Lecture notes: a nanobody against a SpoIIAA-like protein

The surface covered by this binder is a shallow, mixed patch on a SpoIIAA-like protein from an unclassified Syntrophorhabdus. It is built from two stretches of the chain, each partly or wholly helical. One offers tryptophans beside acidic and polar residues, and the other mixes charged side chains with a threonine, an isoleucine and a phenylalanine. The binder is a nanobody, a single antibody domain that reaches its target mainly through three CDR loops. All the structures and binding outcomes below were computed by a structure prediction model, not measured, so whether any of these designs really binds is unknown.

Target sequence: MGVILQQEEDNVRVLRVEGILRKSEFDAVIKPEAEQWGPQTRVRLLVLAEGFQGWERSEEWGDISFILKYGDRIDRIAIVADQKWETELLIFAAAGLRRAPVKFFPLRQIGSARAWLREKG

Starting binder sequence: QVQLVESGGGLVRTGGSLRLSCAASGSTLSNSLVKWYRQAPGLQREWIATISSDGSASYASSVEGRFTGSRENEETVYLYLNNLEPEDTAVYYCEVVEVGTFDQYWGQGTQVTVSS

Predicted complex (target, then binder):
Amino acid sequence: MGVILQQEEDNVRVLRVEGILRKSEFDAVIKPEAEQWGPQTRVRLLVLAEGFQGWERSEEWGDISFILKYGDRIDRIAIVADQKWETELLIFAAAGLRRAPVKFFPLRQIGSARAWLREKG
Amino acid sequence: QVQLVESGGGLVRTGGSLRLSCAASGSTLSNSLVKWYRQAPGLQREWIATISSDGSASYASSVEGRFTGSRENEETVYLYLNNLEPEDTAVYYCEVVEVGTFDQYWGQGTQVTVSS
């Protein structure tokens, strides 16, 4: 299993990604979580992608209808990964979001990513 | 099918410069990321640069400040290699990643050899 979602206290969700990210595995993790979000839910996502090795090729990645519906509940996304993936991960995470800032952090800066997720604003 | 051709490699002395190109046929690069990699014999392929569709670029620390990527048009991306050192000797590859599908295309590579 290459995708795991964990809840932490303080409205933080941690998404761990290893290997090739497959659309079906991503959806199986994120959709049940997001469907529990009420209209007043606010979450902050930490994406830990140290073991990320790229994307399954799929036209299904073009379907962003789900994130358009629930993306307003996301206040911030912090991404921790190898720099070679920075641009792709930023594009993917920002797709369909309206206002949530998305910030990339190198692998050794997970502490900075967690601090940024806790900032007010 | 998209086909990619790298060119511009060759033999150059330490401190020299080269311009590599990644040219597409059968499609355009306007909605794609262009990534550059290099591989010396017996070593793993190393990511060195990403040039986004808007022309912005990021670089591995091993080449930052010496290499510059740019888009020239919808079909061609360049990588300028400056202040080359023998450690830069490798086959250089471009990879094109289609943003909406993550379809990936690779060229055949172009050899860069840096002599002392």
């Amino acid at each position: 299993m290459g995708v795991i979602l964990q809840q932490e206290e303080d409205n933080v969700r941690v998404l761990r990604v290893e290997g090739i990210l497959r659309k079906s595995e991503f959806d199986a993790v994120i959709k049940p979580e997001a469907e529990q979000w009420g209209p007043q839910t606010r979450v902050r996502l930490l994406v830990l992608a140290e073991g990320f090795q790229g994307w399954e090729r799929s036209e299904e990645w073009g379907d962003i209808s789900f994130i358009l519906k629930y993306g307003d509940r996301i206040d911030r996304i912090a991404i921790v990964a190898d720099q070679k993936w920075e641009t792709e991960l930023l594009i993917f995470a920002a797709a369909g979001l309206r206002r949530a800032p998305v910030k990339f952090f190198p692998l050794r800066q997970i502490g900075s990513a967690r601090a940024w997720l806790r900032e007010k604003g | 099918q998209v086909q990619l051709v790298e060119s511009g490699g060759g033999l150059v002395r330490t401190g020299g410069s080269l311009r590599l190109s990644c040219a597409a046929s059968g499609s355009t690069l306007s909605n794609s990321l262009v990534k550059w990699y290099r591989q010396a014999p017996g070593l793993q392929r190393e990511w060195i640069a990403t040039i986004s569709s808007d022309g912005s670029a990021s670089y591995a620390s091993s080449v930052e400040g010496r290499f510059t990527g740019s888009r020239e048009n919808e079909e061609t991306v360049y990588l300028y290699l400056n202040n080359l050192e023998p450690e830069d000797t490798a086959v250089y590859y471009c990879e094109v990643v289609e943003v909406g599908t993550f379809d990936q295309y690779w060229g055949q590579g172009t050899q860069v050899t840096v002599s002392s």

Residues are numbered sequentially along each chain, not by an antibody scheme. In the starting model, the binder's Phe102, in CDR3, packed among target Trp55, Trp61 and Phe92. Its Leu33, in CDR1, lay against target Thr87, Glu88 and Ile91. Nearby, the binder's Lys35 formed a salt bridge with target Glu88 and a hydrogen bond to the backbone of target Lys84. The binder's Trp47 rested on target Gln83 and Lys84, its Thr50 touched target Thr87, and the backbones of its Tyr59 and Thr101 bonded to target Gln83 and Ser58.

The first candidate carried G100N, a change in CDR3. In this variant, the bond with the target was predicted to be about as strong as in the starting design, which remained the best design so far. The original Gly100 only grazed target Ser58, Trp61 and Gly62. Asn100 made a backbone-to-backbone hydrogen bond with target Gly62, and the binder's Thr101 now packed on target Ser58. These extra contacts brought no predicted gain, and the model does not show why.

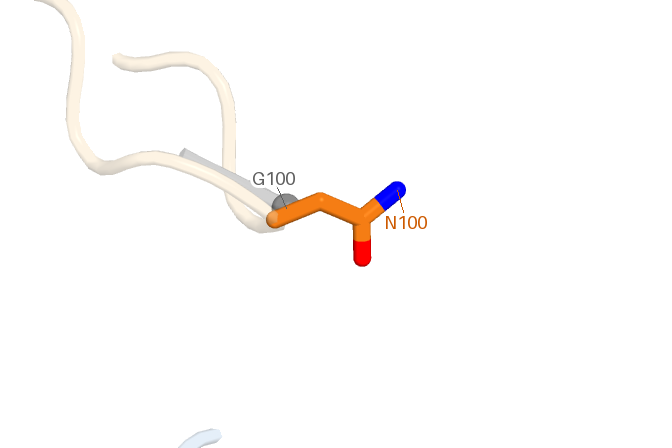
Close-up of G100N, with the old side chain in gray and the new one in orange; target residues would be blue, but none is close enough to be drawn. Here and below, any dashes link polar atoms that lie close in one sampled model; the discussion ignores those that don't recur across predictions.

The next candidate carried D103A, also in CDR3. Relative to the best design so far, the change was predicted to make the interaction with the target stronger, and it was carried forward. Asp103 had made only slight contact with target Arg57, without a salt bridge, whereas Ala103 packed against that residue. A small, apolar side chain may simply sit more comfortably there.

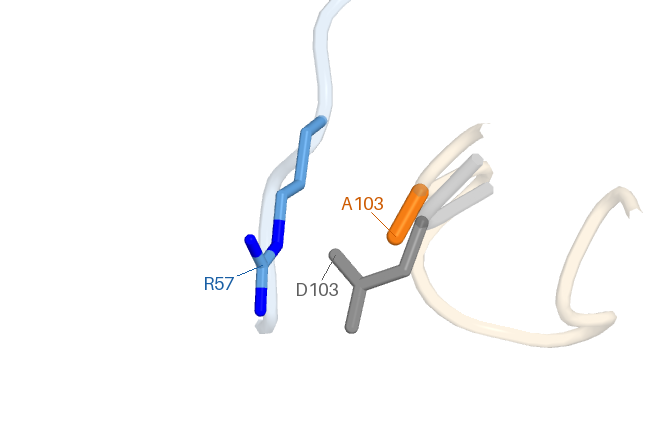
Close-up of D103A, with target Arg57 drawn.

Next came L33M, in CDR1. The prediction classed this change as destabilizing for binding, and the best design so far was kept. Leu33 had packed on target Thr87, Glu88 and Ile91, but Met33 held only Glu88. A new backbone hydrogen bond between the binder's Gly100 and target Gly62 did not make up the difference. The lost packing probably accounts for the decline.

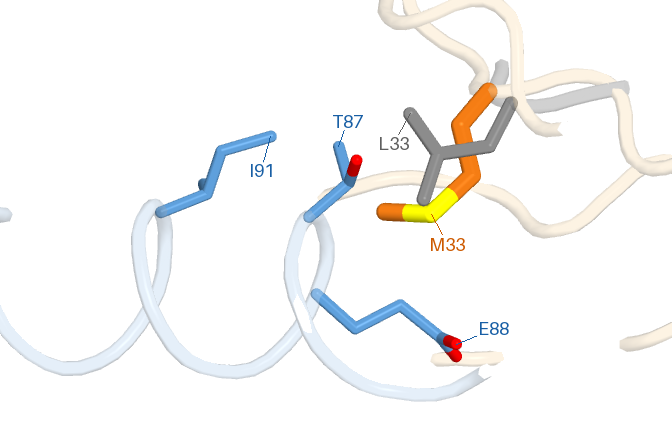
Close-up of L33M, with target Thr87, Glu88 and Ile91 drawn.

The candidate after that carried F102I, in CDR3. The interface with the target was predicted to be far less stable, and the change was dropped. Phe102 had packed against target Trp55, Trp61 and Phe92, while Ile102 had no reliably predicted position. Isoleucine is apolar too, but it lacks the flat aromatic ring that probably suits these aromatic neighbors.

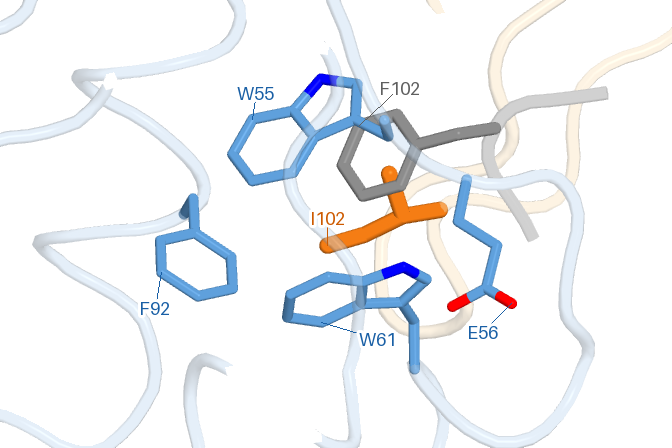
Close-up of F102I, with target Trp55, Glu56, Trp61 and Phe92 drawn.

L33R returned to CDR1. In this variant, the bond with the target was predicted to be much weaker than in the best design so far, which stood. The packing of Leu33 on target Thr87, Glu88 and Ile91 gave way to an arginine that the model could not place with confidence. A long, charged side chain is probably a poor substitute in a partly apolar spot, even with an acidic residue nearby.

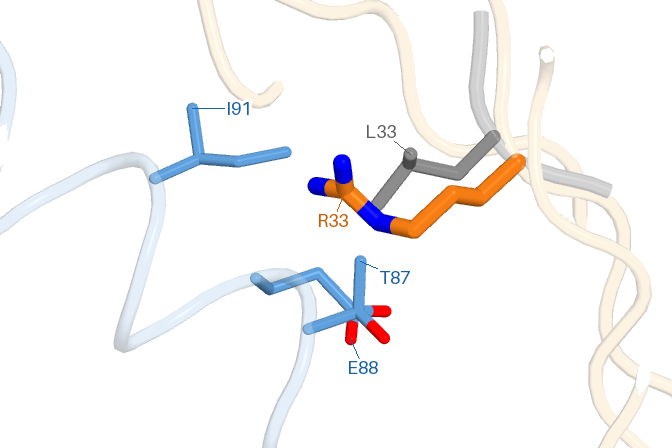
Close-up of L33R, with target Thr87, Glu88 and Ile91 drawn.

The following candidate combined two neighboring changes in CDR2, S58N/Y59W. Relative to the best design so far, the pair was predicted to strengthen the interaction with the target, and both changes were carried forward. Ser58 had merely grazed target Thr87, while Asn58 formed a hydrogen bond to it. At position 59, tyrosine and tryptophan made the same backbone hydrogen bond to target Gln83. The new bond may have helped, but this candidate alone cannot divide the credit.

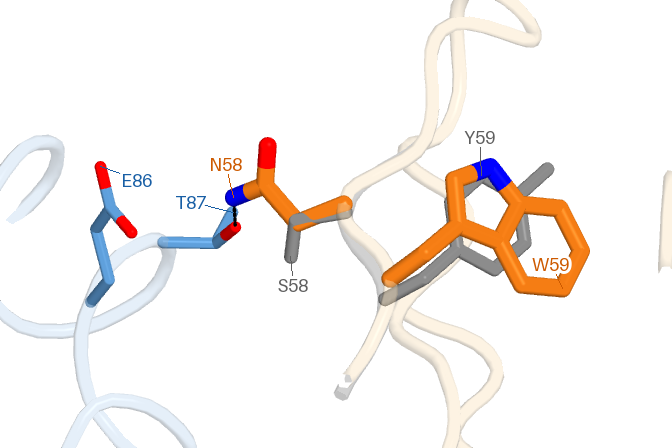
Close-up of S58N/Y59W, with target Glu86 and Thr87 drawn.

Next, G100N/F102L altered CDR3 at two places. The prediction classed the pair as strongly destabilizing for binding, and neither change was kept. Leu102 packed only on target Trp55, losing the contacts of Phe102 with Trp61 and Phe92. Asn100 touched target Gly62 only lightly, and the binder's Thr101 lost both its backbone hydrogen bond with target Ser58 and its packing on target Glu59. The loss of the aromatic ring is a likely contributor, though the two changes were not separated here.

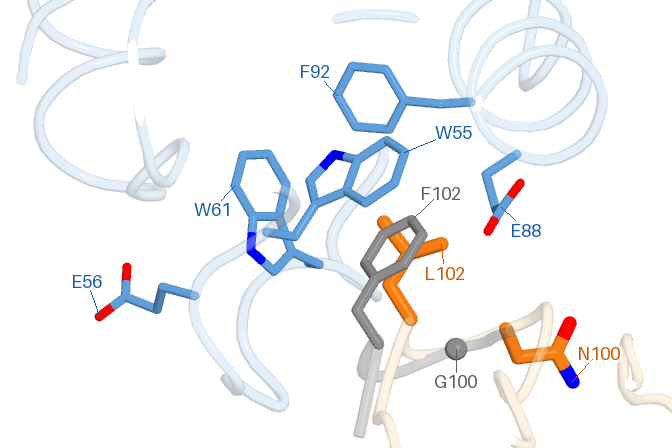
Close-up of G100N/F102L, with target Trp55, Glu56, Trp61, Glu88 and Phe92 drawn.

T50M came next, in CDR2. The interface with the target was predicted to be far less stable after this change, so the best design so far stayed in place. Thr50 had packed on target Thr87, but Met50 could not be placed reliably. The longer side chain may be too large for the space that threonine filled.

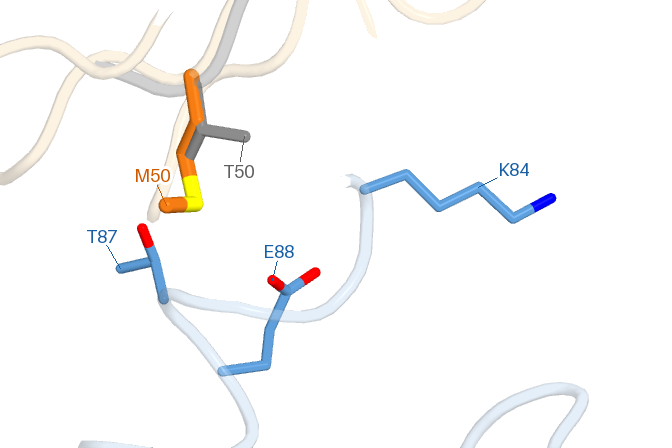
Close-up of T50M, laid onto the earlier design's pose, with target Lys84, Thr87 and Glu88 drawn.

The next candidate carried V99F, in CDR3. In this variant, the bond with the target was predicted to be weaker than in the best design so far, and the change was not kept. Val99 had only brushed target Ile91. Phe99 packed on it, but the binder's Leu33 lost its own contact with the same residue. The larger ring may have gained its place at the expense of leucine.

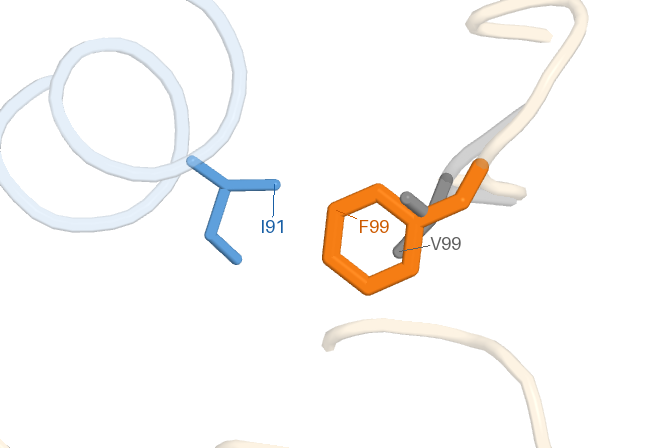
Close-up of V99F, with target Ile91 drawn.

Y105L changed a residue near the end of CDR3. Relative to the best design so far, it was predicted to make the interaction neither clearly stronger nor clearly weaker, and it was not adopted. Tyr105 had been in slight contact with target Arg57, and Leu105 made no steady contact with the target. There was probably little binding here to lose.

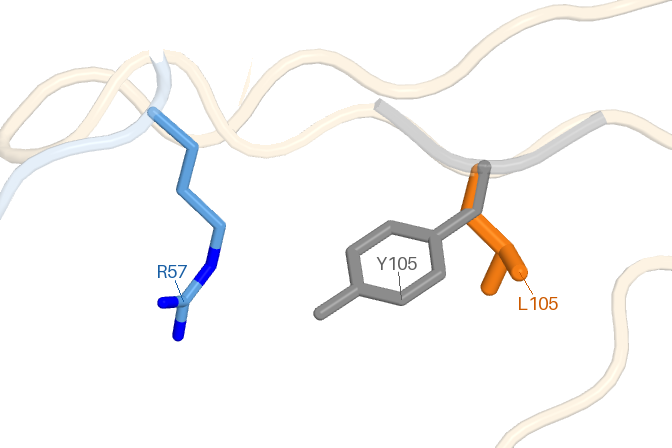
Close-up of Y105L, with target Arg57 drawn.

The next candidate, L33N/T101Y, paired a change in CDR1 with one in CDR3. The prediction classed the pair as destabilizing for binding, and the best design so far was retained. Asn33 made a hydrogen bond to target Glu88, but the packing of Leu33 on target Thr87 and Ile91 was gone. Tyr101 kept the backbone hydrogen bond with target Ser58 and the packing on Glu59, and also packed on Ser58. Losing an apolar side chain at position 33 may explain the decline, but the pair does not prove it.

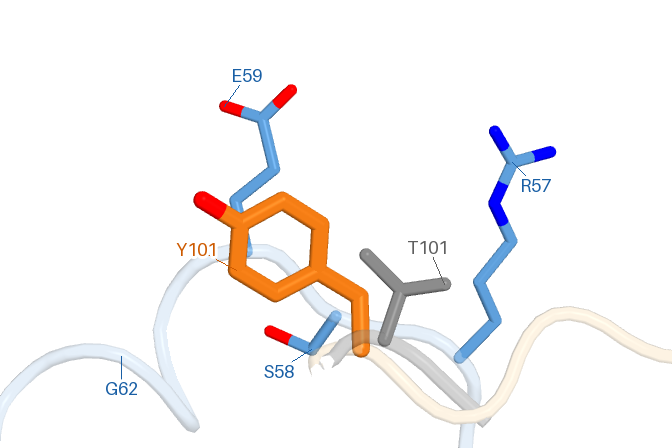
Close-up of T101Y from the L33N/T101Y candidate, with target Arg57, Ser58, Glu59 and Gly62 drawn.

G100R followed, in CDR3. The interface with the target was predicted to be more stable with this change, which was carried forward. Both Gly100 and Arg100 made only slight contact with target Ser58, Trp61 and Gly62, so the contacts do not explain the improvement.

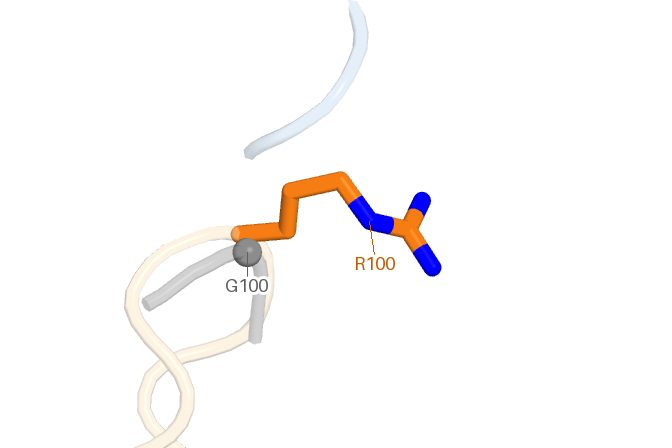
Close-up of G100R; no target residue is close enough to be drawn.

S52N came next, in CDR2. In this variant, the bond with the target was predicted to be about as strong as in the best design so far, which was left unchanged. Ser52 had only skimmed target Thr87, while Asn52 packed on it. The added contact earned nothing in the prediction, for no visible reason.

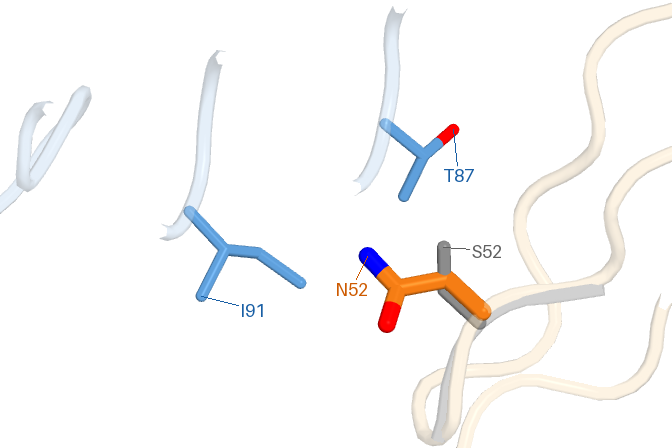
Close-up of S52N, with target Thr87 and Ile91 drawn.

The next candidate carried L33V/F102Q, in CDR1 and CDR3. Relative to the best design so far, the pair was predicted to make the interaction with the target much weaker, and it was rejected. Neither Val33 nor Gln102 had a reliable position, in place of the packing by Leu33 and Phe102. Swapping an aromatic ring for a polar side chain among aromatic residues probably hurt, though the share due to valine is unknown.

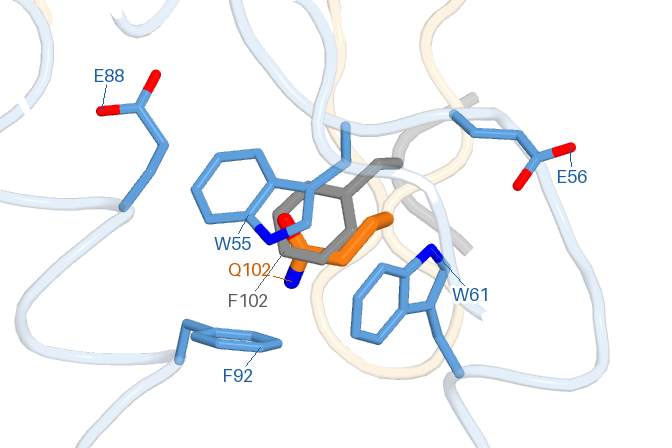
Close-up of F102Q from the L33V/F102Q candidate, with target Trp55, Glu56, Trp61, Glu88 and Phe92 drawn.

L33F/N58D then joined a change in CDR1 to one in CDR2. The prediction classed the pair as strongly destabilizing for binding, and neither change was kept. Phe33 still packed on target Thr87, Glu88 and Ile91, as leucine had. Asp58 exchanged asparagine's hydrogen bond to target Thr87 for one to Gln83, and lay close to target Glu86. Repulsion between these two negative charges may have contributed, but phenylalanine cannot be cleared of blame.

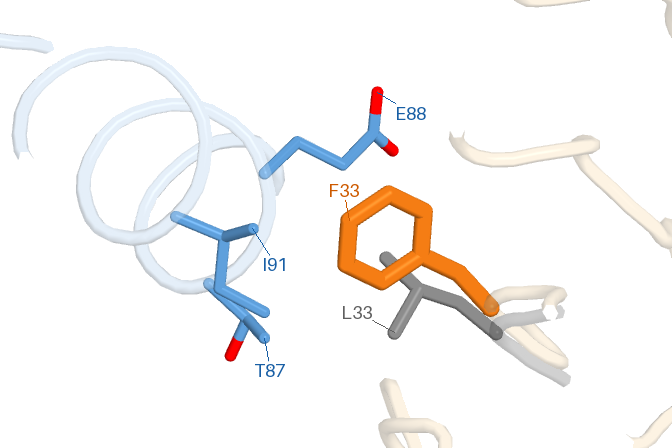
Close-up of L33F from the L33F/N58D candidate, with target Thr87, Glu88 and Ile91 drawn.

The next candidate carried N58S, restoring the original residue in CDR2. The interface with the target was predicted to be about as stable as before, and the best design so far kept its asparagine. Asn58 had a hydrogen bond to target Thr87, and Ser58 only grazed that residue. The bond therefore seems to be worth little, which suggests that much of the earlier gain from S58N/Y59W came from the tryptophan.

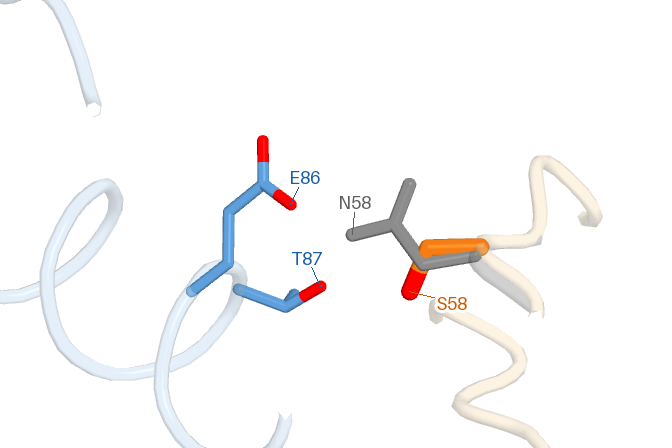
Close-up of N58S, with target Glu86 and Thr87 drawn.

L33I/N58K again paired CDR1 with CDR2. In this variant, the bond with the target was predicted to be about as strong as in the best design so far, which was not replaced. Ile33 packed on target Thr87 and Glu88 but lost Ile91. Lys58 gave up the hydrogen bond to target Thr87 and formed a salt bridge with Glu86. The opposite charges may have offset the lost packing, though the two effects were not separated.

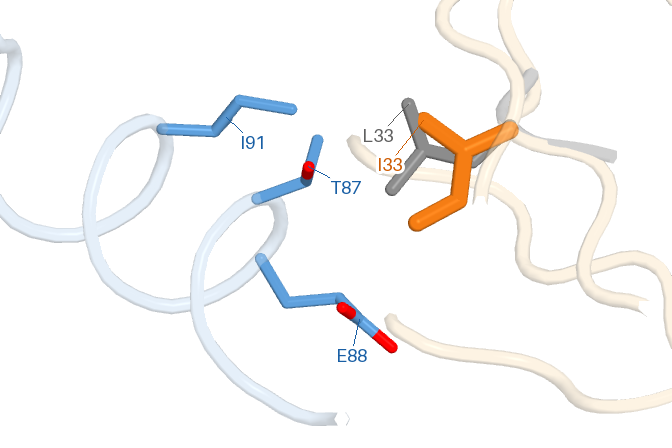
Close-up of L33I from the L33I/N58K candidate, with target Thr87, Glu88 and Ile91 drawn.

The overall best design therefore carried S58N/Y59W/G100R/D103A, and its binding was predicted to be far stronger than that of the starting design.

Final binder sequence: QVQLVESGGGLVRTGGSLRLSCAASGSTLSNSLVKWYRQAPGLQREWIATISSDGSANWASSVEGRFTGSRENEETVYLYLNNLEPEDTAVYYCEVVEVRTFAQYWGQGTQVTVSS

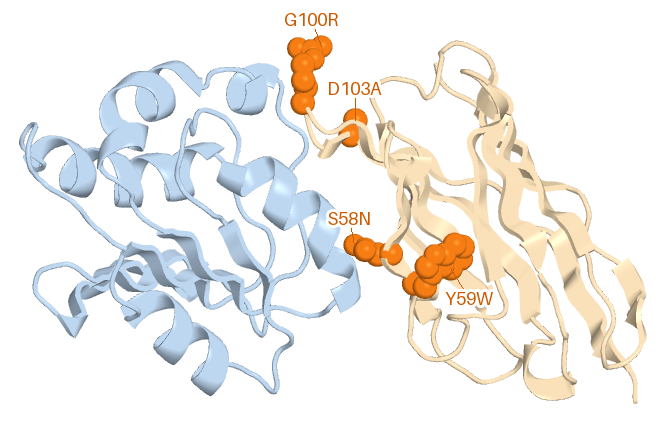
The whole final complex, with the target pale blue, the binder pale orange, and the side chains that differ from the start shown as orange spheres.

What does this target want from a binder? The predictions favor an aromatic side chain at position 102, set among target Trp55, Trp61 and Phe92. Isoleucine alone, and leucine or glutamine in pairs, all came with large predicted losses. Position 33 favors leucine against target Thr87, Glu88 and Ile91. Methionine was worse and arginine far worse, while isoleucine was tolerated alongside N58K. Position 50 favors the compact threonine over methionine, and position 99 favors valine over phenylalanine.

At position 103, small, apolar alanine was favored over aspartate beside target Arg57. Position 58 accepted serine or asparagine, and lysine when paired with L33I. A negative charge there is best avoided near target Glu86, although aspartate was tried only with L33F. Tryptophan at position 59 and arginine at position 100 were also favored, but their contacts do not show why. Lys35 was never varied, but its salt bridge with target Glu88 is a sensible one to keep. The broader lesson is that an added contact did not always improve the prediction, especially when it displaced packing that was already there.